Interviewer: Which surface of the target does the binder cover?

Designer: A mostly helical face, with neighbouring loops, on a DinB-like domain-containing protein from Bacteroidota. The binder is a nanobody. All structures and binding effects here are computed, not measured.

Interviewer: The target's sequence is MNIHSTIKTRENFIKLINDMTLDELNKIPEGFNNNIAWNFGHVIVTQQIICYKLSGQEMLVHDQLVEKYRKGTKPEAPISAKELEELKILSLSTLESFKNDLMAGSFTKYSEYTTSFGVTLKSIHEAVEFNGIHEGMHLGYAMALRKAVRA

The starting nanobody, numbered sequentially rather than by an antibody scheme, is QWQLVESGGGLVQAGGSLRLSCTASGFTLEDDIVGWYRQTAGNEREWVAFILTSGFTVYADSVKGRFTISRDNAKNTVYLQMNSLKPEDTAVYYCATPEFDDDGEPALGYYWGQGTPVTVSS

Computed backbone of the complex, before any changes:
Amino acid sequence: MNIHSTIKTRENFIKLINDMTLDELNKIPEGFNNNIAWNFGHVIVTQQIICYKLSGQEMLVHDQLVEKYRKGTKPEAPISAKELEELKILSLSTLESFKNDLMAGSFTKYSEYTTSFGVTLKSIHEAVEFNGIHEGMHLGYAMALRKAVRA
Amino acid sequence: QWQLVESGGGLVQAGGSLRLSCTASGFTLEDDIVGWYRQTAGNEREWVAFILTSGFTVYADSVKGRFTISRDNAKNTVYLQMNSLKPEDTAVYYCATPEFDDDGEPALGYYWGQGTPVTVSS
């Protein structure tokens, strides 16, 4: 299993974030229900859920972060510069650990899960494949948000 | 004047333990993000561990299970407990914390300490 494209997607997400102000990252433009900061947190948390939690493995993020960014949530308040830095650290550290955990064969069980996209995940292999698509979609959505914020 | 000071480094035999300290003066580390990094000769600094605002800890895979980061807010200090040390842990160890301006904008970079050398002999 190869997560190189997902690593690149997160690096590009960080580049997008680093080129914007905190106010821009927190803005919810007209016609949108979330912001760029939320989408960044969402890809981190979702990867941990579908790869770690559904494999019966302890997640590498705390439950409060999951509750803030999981599917079905929205920005409730602007995030701080400290929170953004925390997300950047977790964005990279979680994938570094995931790469090594995959190489170590740590994912031998999987709780079957049908995504809202209509894909049923039955193994870590299918979760990795779907996660790459999911993170790419959220980066693309963040790029649309950037255009709307700066219009 | 803001300053981070590392201490606790030294010479230790493989399998031994050291506890590094990172103390801030001129500012409070309470609930701040604090990281430990290390640097070997001829290489870039590499991250070792972070303690986040929530108290959540993150470790590089090379040290996971051997190193523990913790904080003591009463002493304005962050620790790195290093157990089961190996010769490849030989490095200068630095603590660092993100720098934020008064405007609450994204981090400008990191404040770094001076470093404390650790040598692990075989």

Is p.Glu99Ile + p.Glu105Leu in the binder enhancing, neutral or detrimental for affinity?

Designer: Enhancing, by prediction, and it becomes the running best. In CDR3, position 99 has no steady target contact before or after, while 105 only grazes target Thr21 and Ala81, no longer Leu22. Shedding negative charge may suit this acidic face, but neither substitution is isolated.

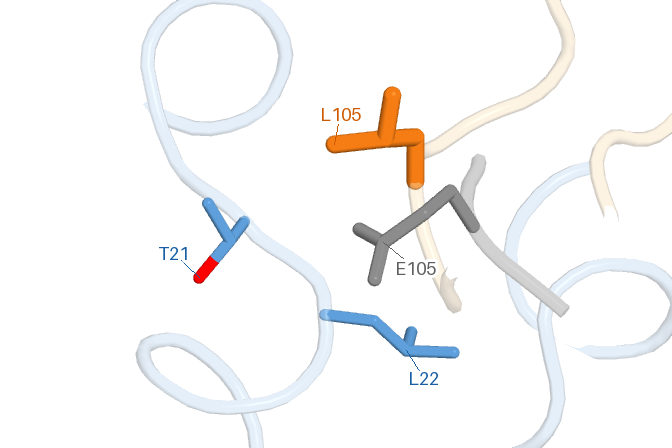
Binder p.Glu105Leu beside target Thr21 and Leu22, with the old side chain gray, the new orange and target residues blue. The close-ups each come from a single predicted structure, whose polar contacts are dashed; the text counts only contacts that most of the models share.

Interviewer: Against the running best, which direction does binding move with p.Leu52Lys?

Designer: Sharply downward, as modelled. Leu52, in CDR2, rests against target Glu86 and Leu90, whereas the lysine variant has no reliable placement. A charge probably suits this partly nonpolar spot poorly.

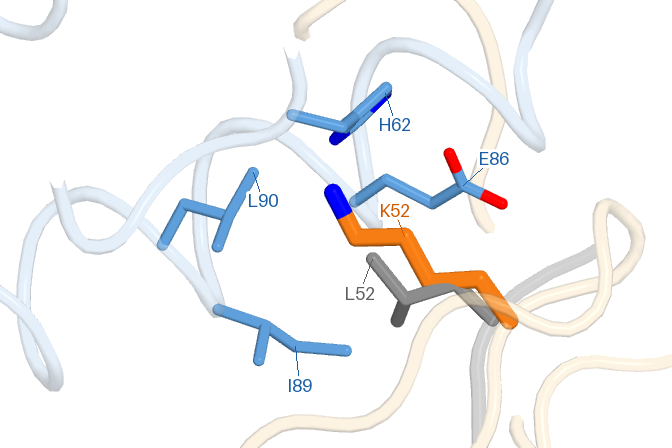
Binder p.Leu52Lys overlaid on the earlier pose, near target Glu86, Ile89 and Leu90.

Interviewer: Is complex formation favoured or disfavoured by p.Asp32Glu + p.Gly104Glu?

Designer: Favoured, the prediction says, and both carry forward. Glu32 in CDR1 keeps the salt bridge to target Lys82, which binder Ile33 now also contacts. In CDR3, position 104 trades a backbone hydrogen bond to target Leu22 for a light touch. Either substitution could be responsible.

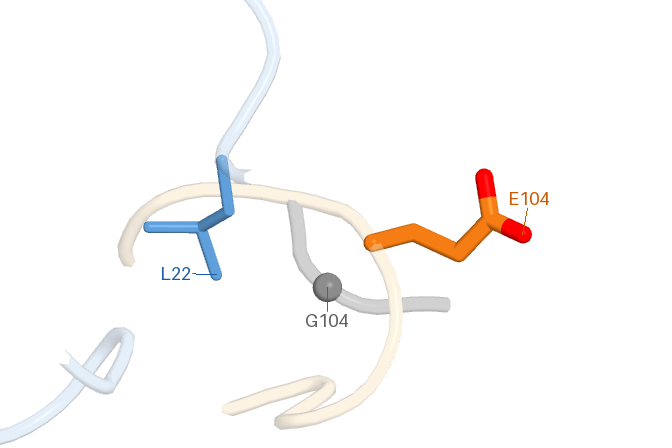
Binder p.Gly104Glu beside target Leu22.

Interviewer: Rate p.Phe56Asp as a modification to binding.

Designer: Predicted to be very harmful. This CDR2 ring lies against target Leu60, Val61 and His62, and with aspartate no convincing complex emerges. A short, charged group presumably cannot replace that packing.

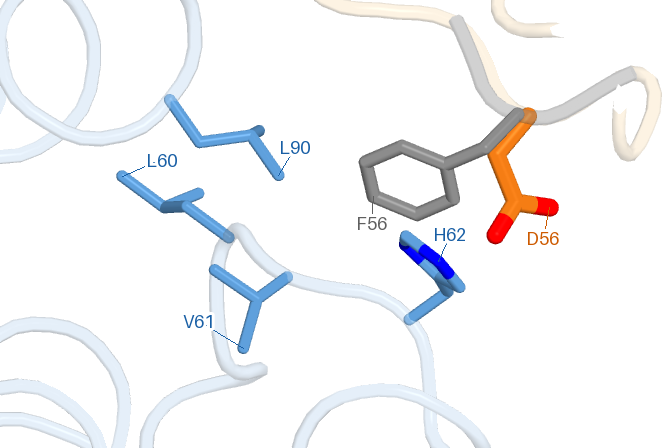
Binder p.Phe56Asp overlaid on the earlier pose, near target Leu60, Val61 and His62.

Interviewer: Is p.Leu52His likely to gain or lose affinity?

Designer: It is expected to lose a great deal. Leucine's fit against target Glu86 and Leu90 gives way to an uncertain placement, perhaps because histidine is too polar.

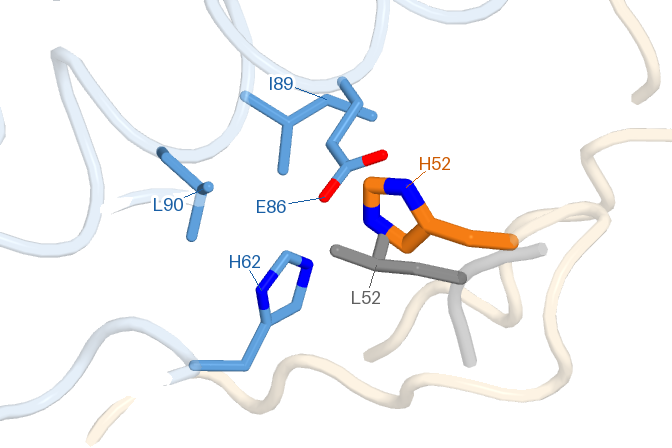
Binder p.Leu52His near target Glu86, Ile89 and Leu90.

Interviewer: Classify the effect of p.Ile33Leu + p.Ser54Asn.

Designer: Detrimental to predicted affinity. Position 33 in CDR1 keeps target Glu85 and Glu86 but exchanges Lys82 for Ile89. Position 54 in CDR2 skims target His62, and now Gln64 too. Leucine's different branching may fit less well, though the pair leaves that open.

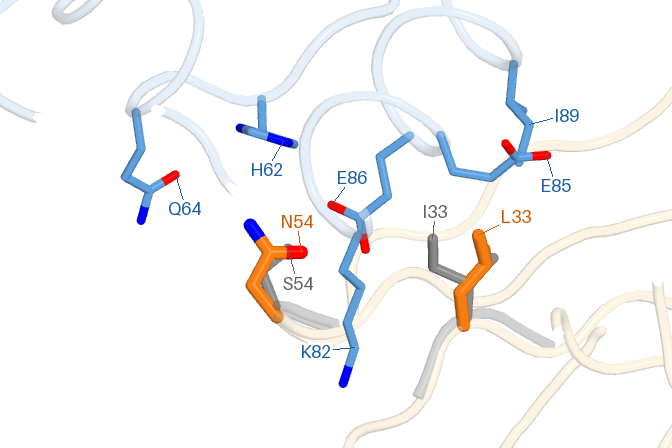
Binder p.Ile33Leu + p.Ser54Asn near target His62, Gln64, Lys82 and Ile89.

Interviewer: Where does binding go with p.Glu104Gly + p.Leu105Glu?

Designer: Downward, in the model. Both positions regain their starting residues. Gly104 stays peripheral, while Glu105 settles against target Thr21 and near target Asp23. Repulsion between those acids may outweigh binder Pro106's added packing against target Thr21 and Leu22.

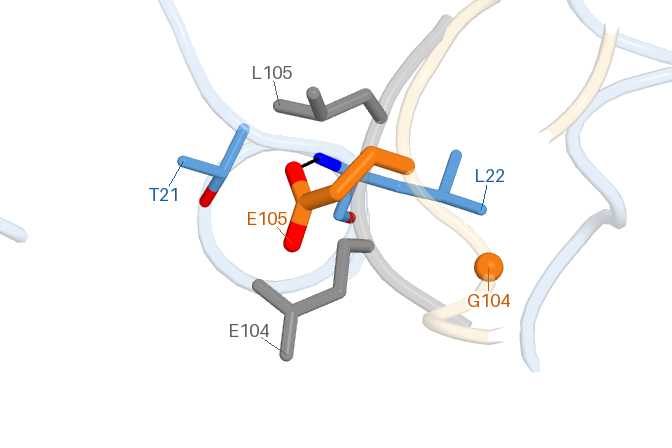
Binder p.Glu104Gly + p.Leu105Glu beside target Thr21 and Leu22.

Interviewer: Does p.Asp102Ala + p.Tyr110Arg favour or disfavour the complex?

Designer: It is predicted to disfavour it. In CDR3, position 102 loses faint contacts with target Leu22 and Ala81. Tyr110 both packs against and hydrogen-bonds to target Glu85, and arginine offers a salt bridge instead. That may not repay the lost ring, although Ala102 could contribute.

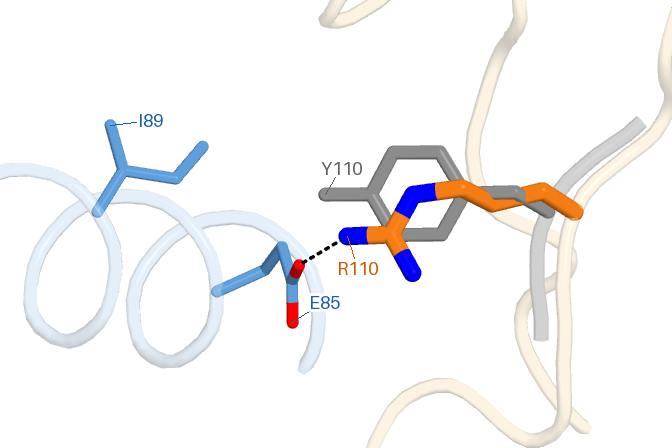
Binder p.Tyr110Arg near target Glu85 and Ile89.

Interviewer: How do you rate p.Phe50His + p.Tyr110Arg?

Designer: Very harmful to computed binding. Arg110 again bridges to target Glu85, and His50 in CDR2 contacts target Ile89 as phenylalanine does. The steeper fall than in the previous step suggests that this nonpolar partner prefers a nonpolar ring, but histidine is not tested alone.

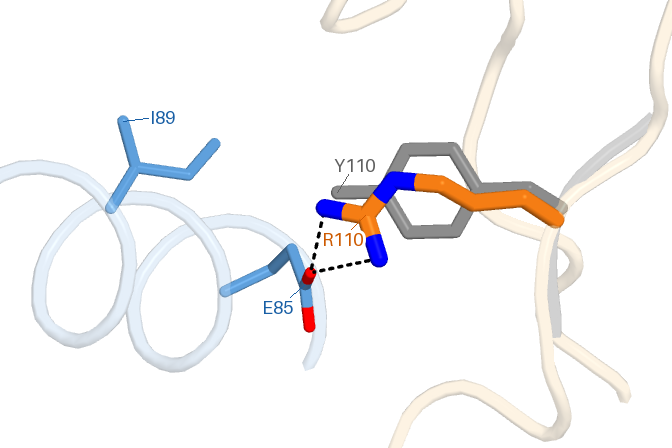
Binder p.Tyr110Arg with target Glu85 and Ile89.

Interviewer: Should p.Phe56Arg gain or lose affinity?

Designer: Lose heavily, by prediction. The ring's contacts with target Leu60, Val61 and His62 give way to no dependable arrangement. With either charge faring badly, this loop seems to want hydrophobic packing.

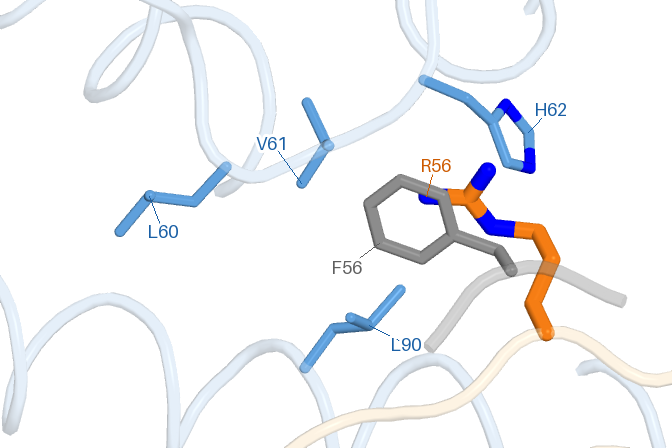
Binder p.Phe56Arg near target Leu60, Val61 and His62.

Interviewer: Is p.Ile33Leu + p.Thr53His enhancing, neutral or detrimental?

Designer: Strongly detrimental, as computed. Leu33 keeps target Glu86 and gains Ile89, but leaves Lys82 and Glu85. His53 in CDR2 preserves threonine's hydrogen bonding to target Glu86, yet also leaves Lys82. Losing packing around that lysine is a plausible cause.

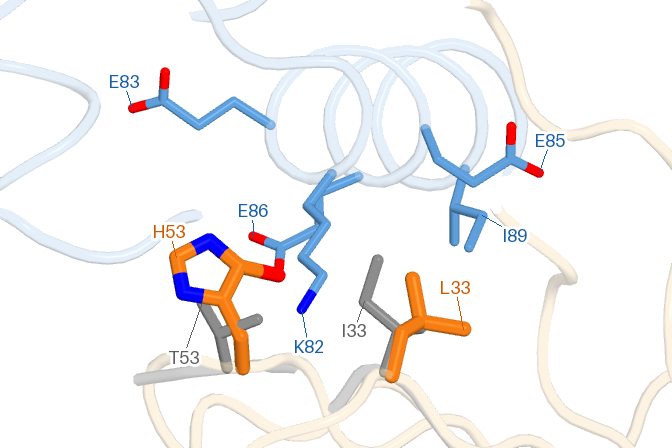
Binder p.Ile33Leu + p.Thr53His near target Lys82, Glu85, Glu86 and Ile89.

Interviewer: Which way does binding move with p.Leu52Phe?

Designer: Upward, the model says, making this the running best. Phenylalanine retains target Glu86 and Leu90 and also reaches Ile89. The larger nonpolar surface seems to outweigh losses elsewhere, including binder Phe56's contact with target Leu60.

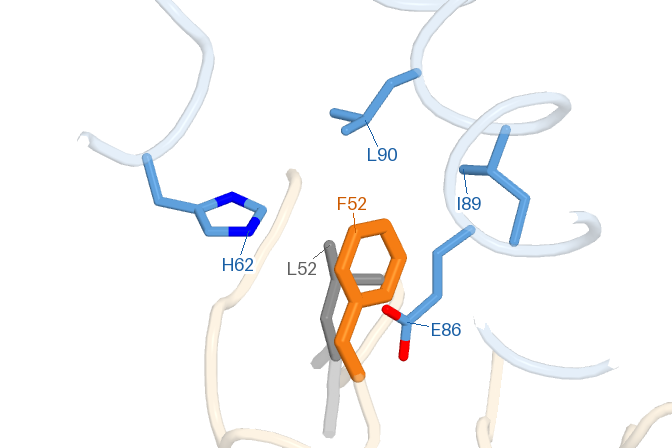
Binder p.Leu52Phe near target Glu86, Ile89 and Leu90.

Interviewer: Is the complex favoured or disfavoured by p.Glu104Gly + p.Pro106Leu?

Designer: Neither; predicted formation is about the same, so the running best stands. The backbone hydrogen bond from position 104 moves from target Leu22 to Ala81. Position 106 gives up target Leu84 and only brushes Ala81. This stretch of CDR3 appears adaptable.

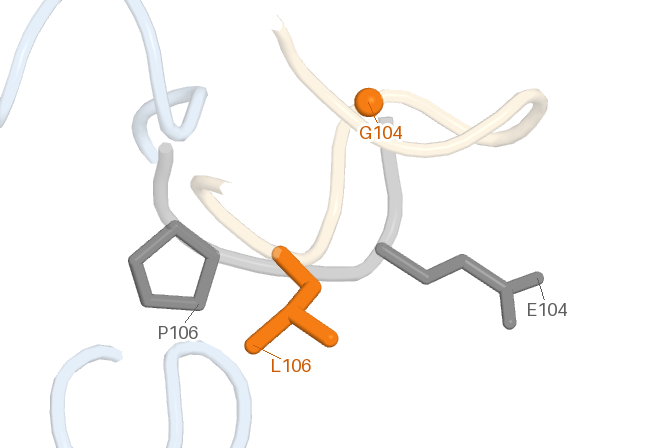
Binder p.Glu104Gly + p.Pro106Leu, with the old binder overlaid on the new pose and no target residue near enough to draw.

Interviewer: Rate p.Ile33His + p.Phe52Tyr.

Designer: Very harmful, going by the prediction. The old side chains together cover target Lys82, Glu85, Glu86, Ile89 and Leu90, and the variant cannot be placed with confidence. Both substitutions add polarity at packed positions, and either might be to blame.

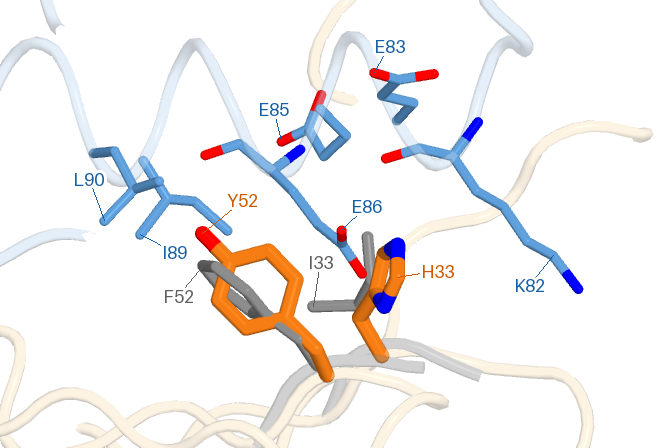
Binder p.Ile33His + p.Phe52Tyr overlaid on the earlier pose, near target Lys82, Glu86, Ile89 and Leu90.

Interviewer: Assess p.Asp103Glu + p.Ala107Ser: affinity gained or lost?

Designer: A large loss is predicted. In CDR3, position 103 shifts its glancing contact from target Leu22 to Thr21, and 107 stops grazing target Glu85. Those small changes do not explain it, though binder Thr53's lost hydrogen bonding to target Glu86 might contribute.

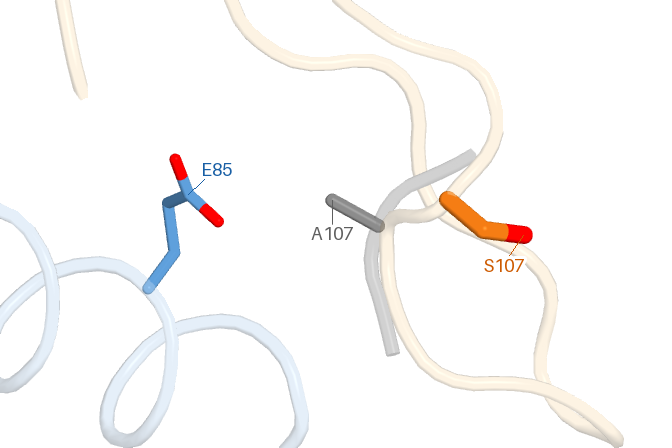
Binder p.Ala107Ser near target Glu85.

Interviewer: How would you classify p.Phe52Ser?

Designer: Severely detrimental to modelled affinity. Phenylalanine spans target Glu86, Ile89 and Leu90, while the serine variant finds no trustworthy fit. Serine is probably too small and polar for that patch.

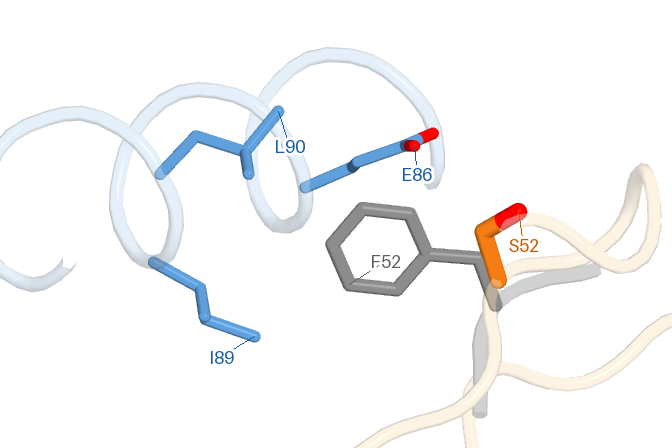
Binder p.Phe52Ser near target Glu86, Ile89 and Leu90.

Interviewer: In which direction does p.Val58Tyr + p.Glu104Val take binding?

Designer: Downward, by computation. Val58 in CDR2 hardly reaches target Leu90 and Ser93; tyrosine presses against both, plus target Leu60 and Thr94, and hydrogen-bonds to target Ser97. Val104 keeps the backbone bond to target Leu22. However, binder Thr53 and Asp61 lose hydrogen bonding to target Glu86 and Ser97 respectively, so the added bulk may displace better interactions.

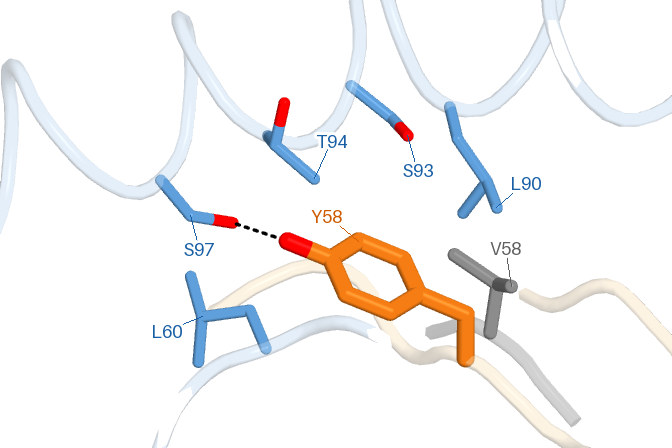
Binder p.Val58Tyr near target Leu60, Leu90, Ser93, Thr94 and Ser97.

Interviewer: Does p.Leu105Phe favour or disfavour complex formation?

Designer: Neither; the prediction is roughly unchanged, and leucine stays. The ring leaves target Thr21 for Ile17, Leu25, Ala81, Leu84 and Glu85. Meanwhile binder Glu104 loses its bond to target Leu22, and binder Pro106 leaves target Leu84. Gains and losses may cancel.

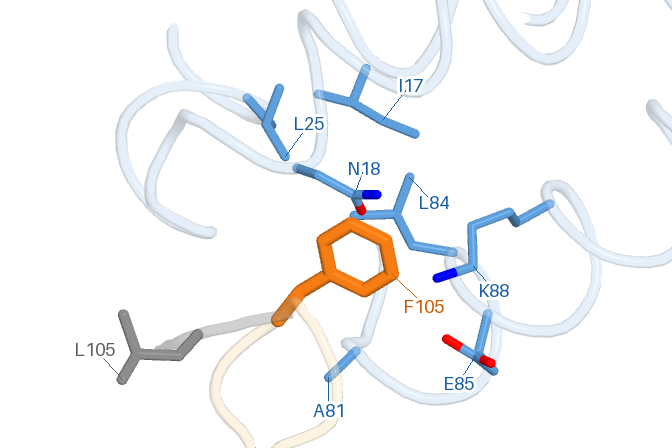
Binder p.Leu105Phe near target Ile17, Leu25, Ala81, Leu84 and Glu85.

Interviewer: Which design is best overall?

Designer: The one carrying p.Asp32Glu + p.Leu52Phe + p.Glu99Ile + p.Gly104Glu + p.Glu105Leu. It is predicted to bind far better than the start, with a confidently modelled interface.

Its sequence is QWQLVESGGGLVQAGGSLRLSCTASGFTLEDEIVGWYRQTAGNEREWVAFIFTSGFTVYADSVKGRFTISRDNAKNTVYLQMNSLKPEDTAVYYCATPIFDDDELPALGYYWGQGTPVTVSS

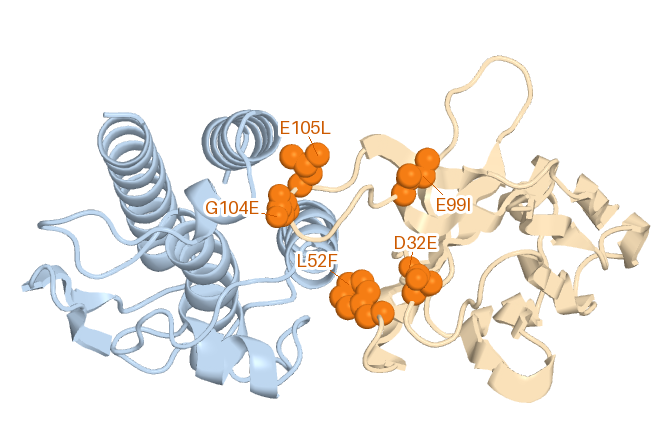
The whole final complex, with the target pale blue, the binder pale orange and side chains that differ from the start as orange spheres.

Interviewer: What does this target want from a binder?

Designer: The predictions favour hydrophobic rings in CDR2: Phe50 and Phe52 over the patch formed by target Ile89 and Leu90, and Phe56 against target Val61 and His62. Around target Lys82, Glu85 and Glu86, they favour keeping the binder's acid at 32, branched Ile33 and hydrogen-bonding Thr53 and Tyr110, though that evidence comes from paired substitutions. Binder Trp47, Asp61, Pro98 and Phe100 also form the interface but go untested.

They argue against charged or polar residues at binder position 52, either charge at 56, and probably an acid at 105. Positions 104 to 106 otherwise tolerate some change, but extra contacts there or at 58 bring no predicted gain when existing hydrogen bonds give way.